# Reading a nanobody interface on a bacterial plasmid stabilization protein

The surface this nanobody covers on its target, a bacterial plasmid stabilization protein, is mostly helical. At one end, nonpolar side chains lie among basic ones; at the other, acidic residues surround a histidine.

Target sequence: MYKLKYRRSARNYIARLPLKSKTAIVEKLHDLAENPDNPDLDTAVLKGRIGWRLRVGKYRIIFTRHDDVLTIEIVKVRPRGDIYKG

Starting nanobody: QVQLVESGGGVVQPGRSLRLSCAASGFKFSYYDSGWYRQAPGKQRELVASISASGDTTNYADSVKGRFTISRDNSKNTMYLQMNSLKPEDTAVYYCAKIITFGGESEIPYWGQGTQVTVSS

Predicted structure:
């Protein structure tokens, strides 16, 4: 099981979310920590930079994974940009 | 989808015992702390007992210490409350709760429907 670490801005962002959104994100982050390769998780490698994104409802979570020390760092959480592309 | 279903309530005389169960489904029960809360008529809902996700740490309201025991069986997605030496003051609707903790703060996103416990002579 991977250890989750949070950058301060990502932690603060999640903490301010409404309970429903916070609960959904916390649940998916537990799943990510258990198995970051879980095919039921909506993950992909970022294009043009180091890291991954995980989509949870209306949110995109940017993370890095360090398999040698079994650590996932949660870098950033923001609304999904594709919601506004239409 | 998330369900918490309490059972085991009833009407009993003072000094008797009851065992409540909470069956959890629709989420990974073993990931979360959980607890029993109760609400008497005209009063606010209050914590009775809580238990950590692993089951290693428990907490009790002062009014039930020594009489009630919380436990969980993560293989069955079930939490229990053994209530001994029941008093009329224990009369309430008992709810199980899923507890989430983030950033040192705990919140309850989901409650069960509740089970009535009545202690009367």
């Amino acid at each position: 099981m991977y250890k989750l670490k949070y950058r301060r801005s990502a932690r603060n962002y999640i903490a301010r979310l409404p309970l429903k959104s916070k609960t959904a994100i916390v649940e998916k982050l537990h799943d990510l920590a258990e198995n970051p390769d879980n095919p039921d998780l909506d993950t992909a490698v970022l294009k043009g930079r180091i890291g991954w994104r995980l989509r949870v409802g209306k949110y995109r979570i940017i993370f890095t994974r360090h398999d040698d020390v079994l650590t996932i760092e949660i870098v950033k959480v923001r609304p999904r940009g594709d919601i506004y592309k239409g | 989808q998330v369900q918490l279903v309490e059972s085991g309530g009833g009407v009993v005389q003072p000094g008797r015992s009851l065992r409540l169960s909470c069956a959890a489904s629709g989420f990974k029960f073993s990931y979360y702390d959980s607890g029993w809360y109760r609400q008497a008529p005209g009063k606010q809902r209050e914590l009775v007992a809580s238990i950590s996700a692993s089951g290693d740490t428990t907490n009790y309201a002062d009014s039930v210490k020594g009489r009630f025991t919380i436990s969980r069986d993560n293989s069955k997605n079930t939490m229990y409350l053994q209530m001994n030496s029941l008093k009329p003051e224990d009369t309430a609707v008992y709810y199980c709760a899923k507890i989430i903790t983030f950033g040192g703060e705990s919140e309850i996103p989901y409650w069960g429907q509740g089970t009535q416990v009545t202690v009367s002579s």

All structures and outcomes here are a structural model's predictions, plausible but untested by experiment. Numbering runs sequentially along each chain, not by an antibody scheme. Target residues are labelled as such, and all others belong to the binder. Each candidate is compared with the parent sequence, the best design so far.

## Candidate 1: Y31H and P109Q

In CDR1, Tyr31 rests against target His30 and hydrogen-bonds to target Glu34. In CDR3, Pro109 lies on target Leu19 and Thr23. Do these mutations gain affinity?

Result: No, predicted affinity falls. The model finds no reliable binding arrangement, so contacts cannot explain the loss.

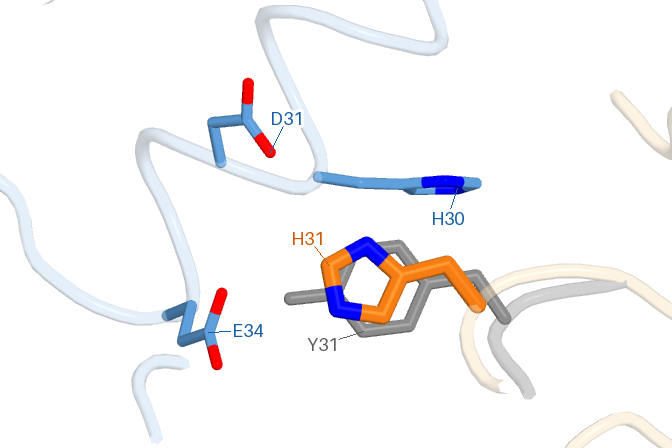
Y31H near target His30, Asp31 and Glu34, with the old side chain gray, the new one orange and target residues blue. Here and below, any dashes link polar atoms that lie close in one sampled model; the text counts only contacts that most of the models share.

## Candidate 2: K98R and F102Q

In CDR3, Lys98 forms a salt bridge with target Glu27, while Phe102 nestles among target Tyr6, Arg11, Ile14, Ala15 and Val26. Is this candidate likely to be stickier?

Result: No, it is predicted to be less sticky, and its placement is uncertain. Polar glutamine may suit that largely nonpolar patch poorly, though either mutation could be responsible.

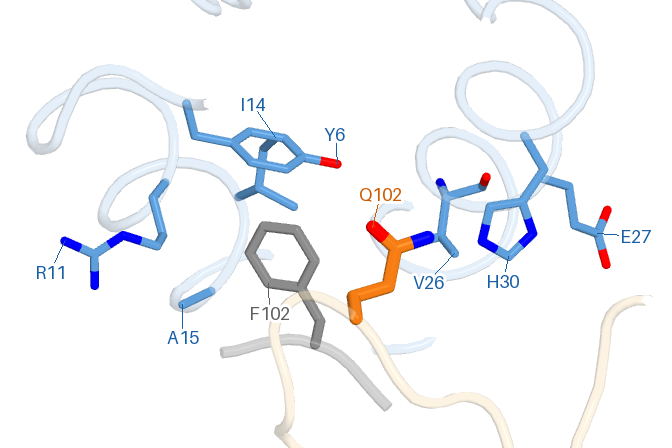
F102Q, overlaid on the parent's pose, near target Tyr6, Arg11, Ile14, Ala15 and Val26.

## Candidate 3: Y31L and Y32F

Both CDR1 tyrosines touch target His30, and Tyr31 also bonds to target Glu34. What is the net effect of replacing them?

Result: Essentially none on predicted binding. Leu31 keeps target His30 but loses the hydrogen bond, while Phe32 touches target Glu27 and His30. Opposing effects could be cancelling.

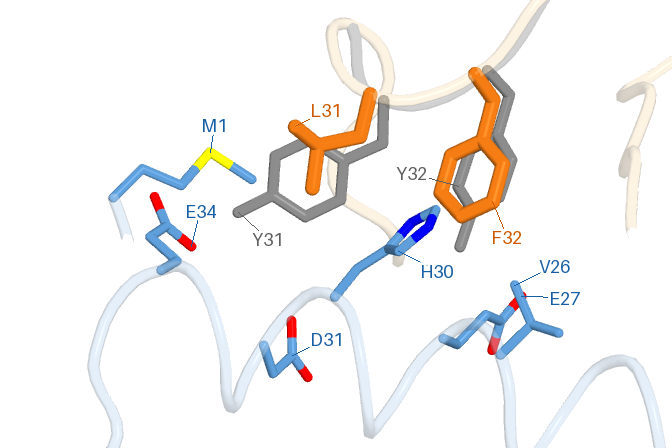
Y31L and Y32F beside target Glu27, His30 and Glu34.

## Candidate 4: K28Y and P109M

Lys28 in CDR1 pairs with target Glu34, and Pro109 contacts target Leu19 and Thr23. Do these mutations make the binder less effective?

Result: Yes, it is predicted to bind less effectively. No dependable pose emerges; losing a positive charge near the acidic patch is one possible cause.

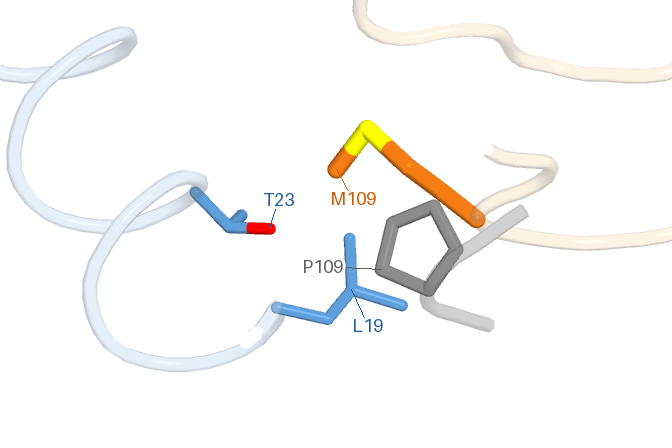
P109M beside target Leu19 and Thr23.

## Candidate 5: S30R and E105V

Neither Ser30 in CDR1 nor Glu105 in CDR3 touches the target steadily. Can changing them raise affinity?

Result: Yes, predicted affinity improves greatly, and this becomes the parent sequence. Arg30 forms a salt bridge with target Glu34, Val105 makes no lasting contact, and Phe102 leaves target Val26. The new charge pair plausibly helps, but removing Glu105 may contribute too.

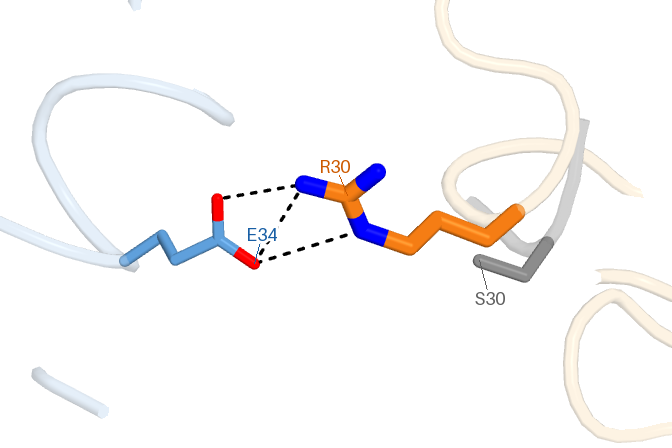
S30R beside target Glu34.

## Candidate 6: Y32G and P109Y

Tyr32 now touches target Glu27 and His30, hydrogen-bonding to the former. Pro109 still lies on target Leu19 and Thr23. Should these mutations make the binder stickier?

Result: No, it is predicted to be far less sticky, with no trustworthy pose. Glycine may leave a gap, or tyrosine may crowd position 109.

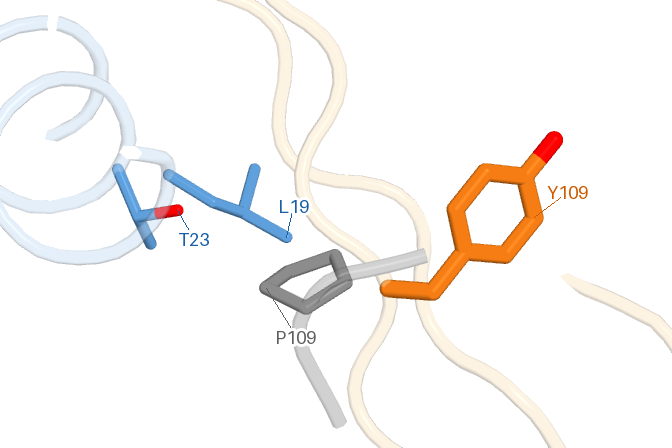
P109Y, overlaid on the parent's pose, near target Leu19 and Thr23.

## Candidate 7: P109I

Pro109, against target Leu19 and Thr23, now changes alone. What is the net effect on binding?

Result: The model predicts about none. Ile109 only grazes target Thr23, Tyr32 trades target His30 for Thr23, and Phe102 regains target Val26. Proline's packing appears dispensable.

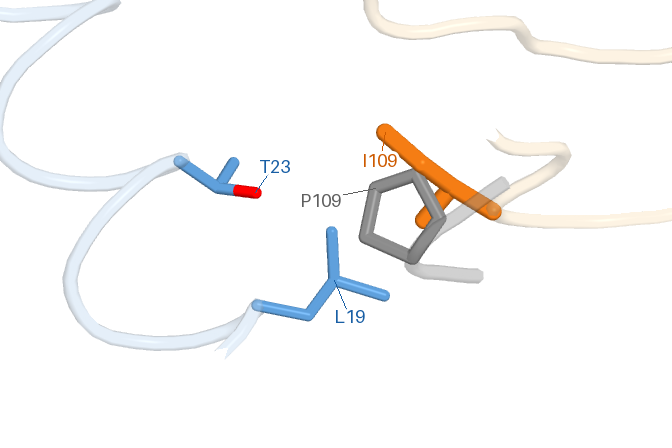
P109I beside target Leu19 and Thr23.

## Candidate 8: I100Y

Ile100 in CDR3 sits against target Lys22 and Thr23. Does tyrosine here make the binder less effective?

Result: Yes, predicted binding is far weaker. The complex cannot be placed with confidence, but a long aromatic side chain is probably too bulky this close to the helix.

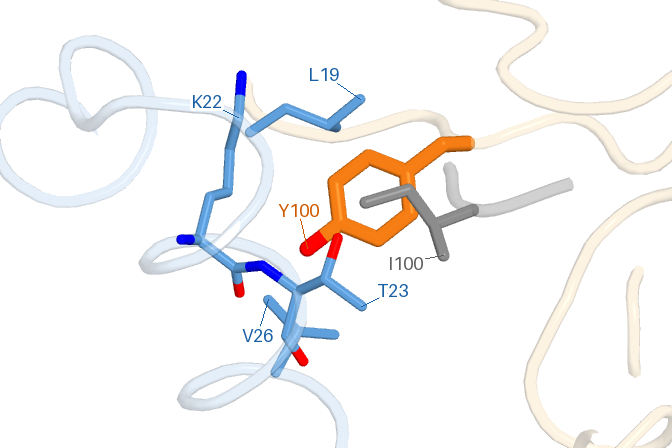
I100Y near target Leu19, Lys22, Thr23 and Val26.

## Candidate 9: R30S and T57S

Arg30 pairs with target Glu34, while Thr57 in CDR2 has no stable contact. Do two serines improve affinity?

Result: No, computed affinity drops. Neither serine engages the target, and Tyr31 stops packing against target Glu34. The missing salt bridge is the likelier cause, though it is not isolated.

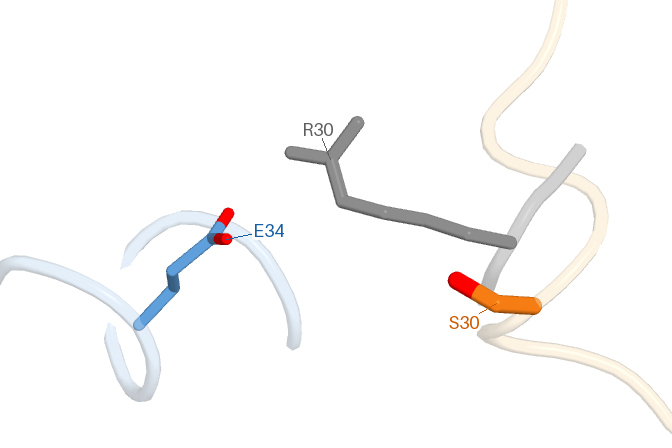
R30S beside target Glu34.

## Candidate 10: R30M

Methionine keeps much of Arg30's length without the charge that pairs with target Glu34. Is the binder likely to be stickier?

Result: No, it is expected to be less sticky. Met30 finds no steady partner. Lys28 switches from target Asp31 to Glu34 and Lys98 pairs with target Glu27, but Tyr31 loses contacts with target Glu27 and Asp31. Length apparently cannot substitute for charge.

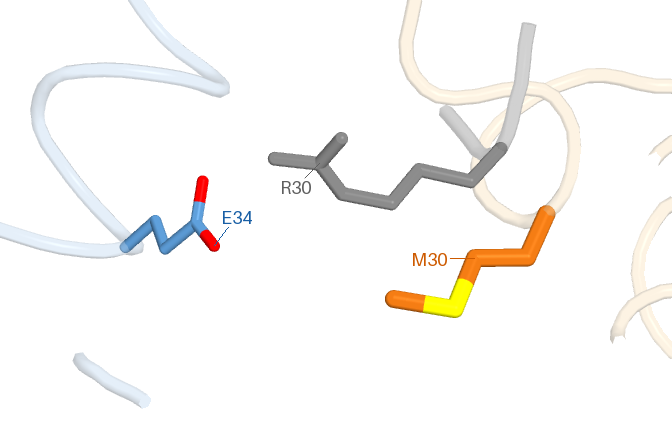
R30M beside target Glu34.

## Candidate 11: Y32F

Tyr32 hydrogen-bonds to target Glu27 and lies against both it and target His30. What is the net effect of removing the hydroxyl?

Result: A net gain in predicted binding, so Phe32 joins the parent sequence. It rests on target Glu27 alone, and Phe102 recovers target Val26. Perhaps the hydrogen bond does not repay the cost of taking the hydroxyl out of water.

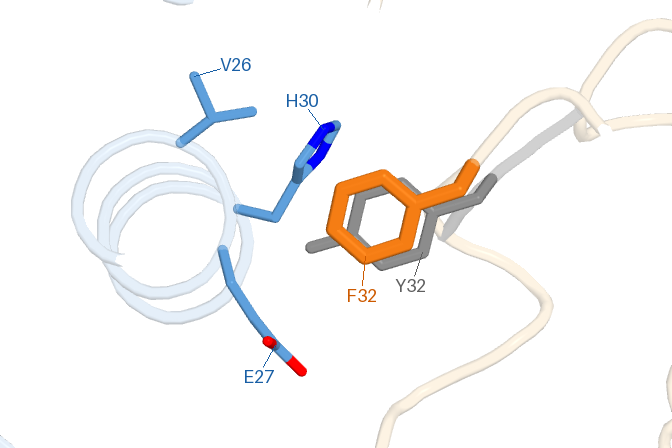
Y32F near target Val26, Glu27 and His30.

## Candidate 12: F102H

Phe102 contacts target Tyr6, Arg11, Ile14, Ala15 and Val26. Does a different ring make the binder less effective?

Result: Yes, far less effective in the model. His102 keeps all these neighbors except target Arg11, and Ile100 loses target Val26. Similar contacts can hide different chemistry: a smaller, polar ring probably gains much less from burial here.

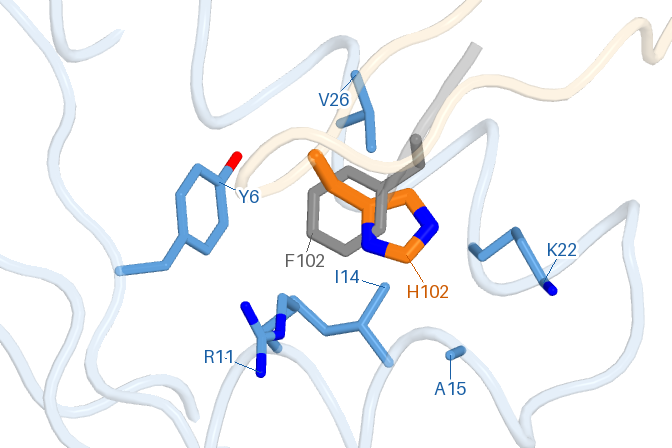
F102H among target Tyr6, Arg11, Ile14, Ala15 and Val26.

## Candidate 13: Y31H and I108M

Tyr31 now lies across target Glu27, His30 and Glu34, hydrogen-bonding to target Asp31 and Glu34. Ile108 in CDR3 just brushes target Leu19. Do these mutations gain affinity?

Result: No, predicted affinity falls sharply. His31 retains only target Glu34, while Met108 still brushes target Leu19. Lys28 gains target Glu34 and Phe32 gains target His30, but these probably cannot replace the tyrosine's network. Neither mutation is tested alone.

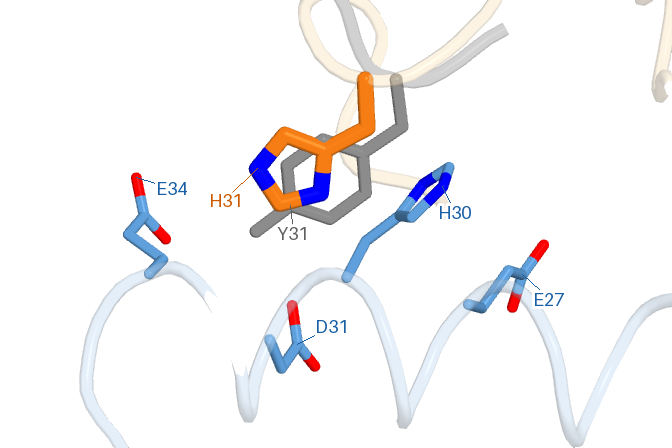
Y31H near target Glu27, His30, Asp31 and Glu34.

## Candidate 14: E107Y

Glu107 in CDR3 touches target Leu19 and forms a salt bridge with target Lys22. Is tyrosine likely to be stickier?

Result: No, the prediction is far less sticky. Tyr107 touches both residues and hydrogen-bonds to target Thr23, while Ile100 loses target Lys22 and Pro109 loses target Leu19. The new bonds seem a poor trade for the charge pair and neighboring packing.

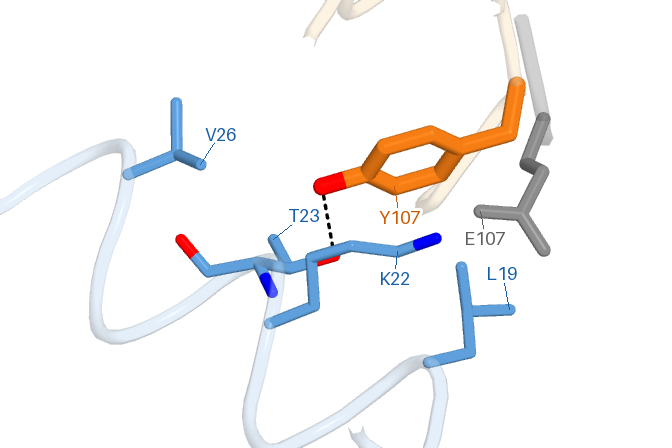
E107Y near target Leu19, Lys22 and Thr23.

## Candidate 15: R30L and F32R

Arg30 pairs with target Glu34, and Phe32 rests on target Glu27. What is the net effect of moving the positive charge along the loop?

Result: A net loss in predicted binding. Arg32 bridges to target Glu27 and Asp31, but Leu30 has no steady contact, and Tyr31 loses target His30 and Asp31. New salt bridges may not repay disturbing existing interactions.

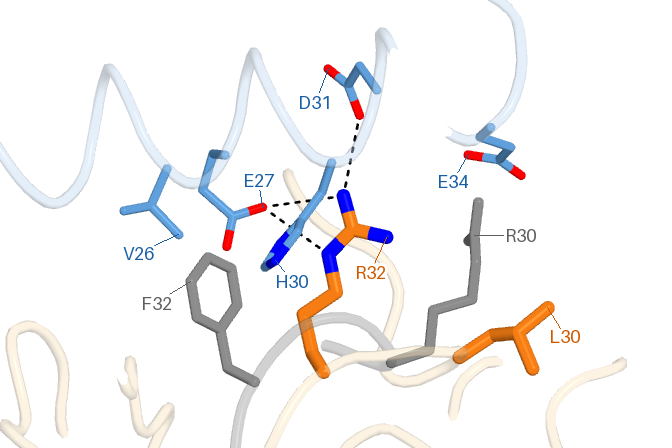
F32R and R30L near target Glu27, His30, Asp31 and Glu34.

## Candidate 16: F32Y and P109V

Phe32 contacts target Glu27, and Pro109 contacts target Leu19 and Thr23. Does this pair make the binder less effective?

Result: No, it is modelled as about equally effective, and the parent stays. Tyr32 bonds to target Glu27 and touches target Thr23, while Val109 skims target Leu19 and Thr23. Valine might offset the hydroxyl's return.

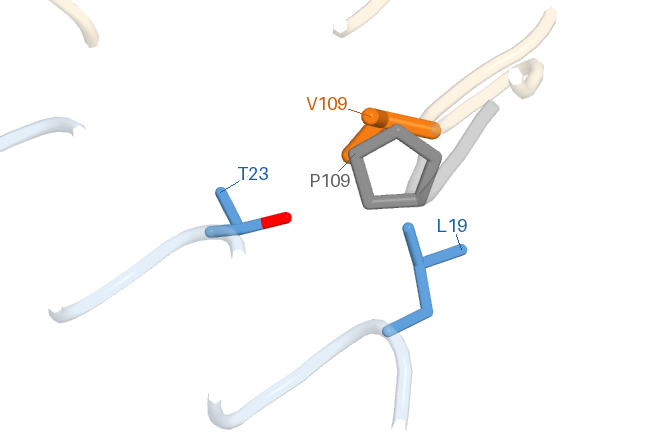
P109V beside target Leu19 and Thr23.

## Candidate 17: Y31R and F102E

Tyr31 bonds to target Asp31 and Glu34, while Phe102 covers the patch around target Ile14. Do charged replacements raise affinity?

Result: No, predicted affinity drops steeply, and no convincing pose is found. Burying glutamate among nonpolar groups is probably costly, and losing Tyr31 may add to that.

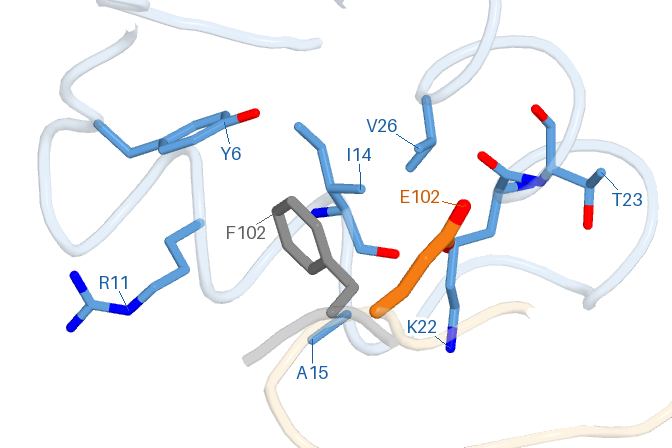
F102E, overlaid on the parent's pose, near target Tyr6, Arg11, Ile14, Ala15 and Val26.

## Candidate 18: I100L and P109A

Ile100 meets target Lys22, Thr23 and Val26, and Pro109 meets target Leu19 and Thr23. Is this candidate likely to be stickier?

Result: Yes, it is predicted to be stickier and becomes the parent sequence. Leu100 keeps the same partners, while Ala109 touches its own only lightly. Different branching or a freer backbone may improve the fit; the contacts do not say which.

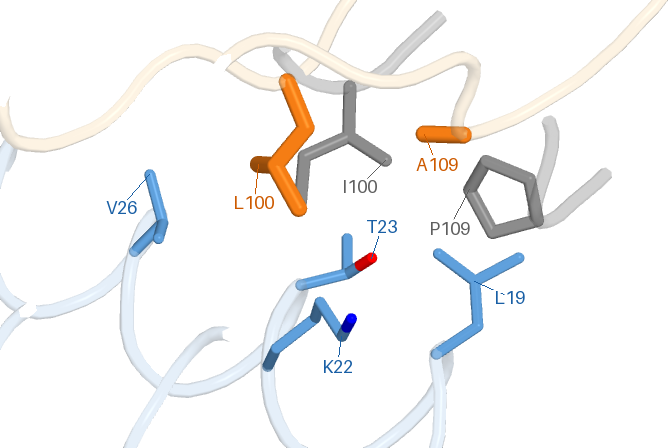
I100L and P109A near target Leu19, Lys22, Thr23 and Val26.

## Candidate 19: R30S and A109D

Arg30 pairs with target Glu34, and Ala109 grazes target Leu19 and Thr23. What is the net effect of changing both?

Result: Predicted binding is about the same, so neither mutation is kept. Ser30 loses the salt bridge, while Asp109 touches target Thr23 and gains a salt bridge and backbone hydrogen bond with target Lys20. One charge pair may compensate for the other.

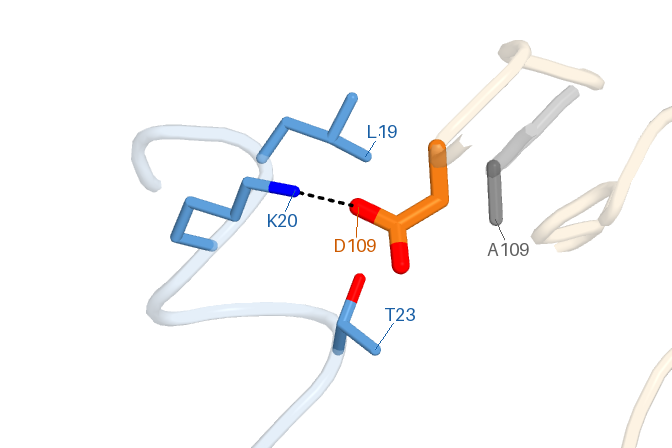
A109D near target Leu19, Lys20 and Thr23.

## What this target wants from a binder

The best design is candidate 18, carrying S30R, Y32F, I100L, E105V and P109A. It is predicted to bind far better than the start, with a confidently modelled interface.

Final sequence: QVQLVESGGGVVQPGRSLRLSCAASGFKFRYFDSGWYRQAPGKQRELVASISASGDTTNYADSVKGRFTISRDNSKNTMYLQMNSLKPEDTAVYYCAKILTFGGVSEIAYWGQGTQVTVSS

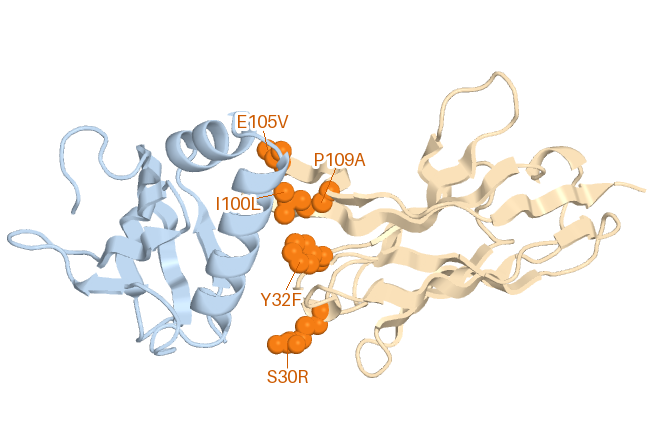
The final complex, with the target pale blue, the binder pale orange and side chains that differ from the start as orange spheres.

At the acidic end, the predictions favor positive charges: Lys28, Arg30 and Lys98 pair with target Asp31, Glu34 and Glu27, respectively. Alongside them, Tyr31 supplies packing and hydrogen bonds, and position 32 does best with phenylalanine.

At the other end, they favor a nonpolar ring at 102, an aliphatic side chain at 100, and Glu107 opposite target Lys22. Val105 and the Gly103 backbone also meet target Arg11. Position 109 appears more forgiving, accepting alanine, valine, isoleucine or aspartate in the combinations tried.

The predictions argue against polar residues at 102, tyrosine at 100 or 107, histidine at 31, and removing the charge at 30 without compensation elsewhere.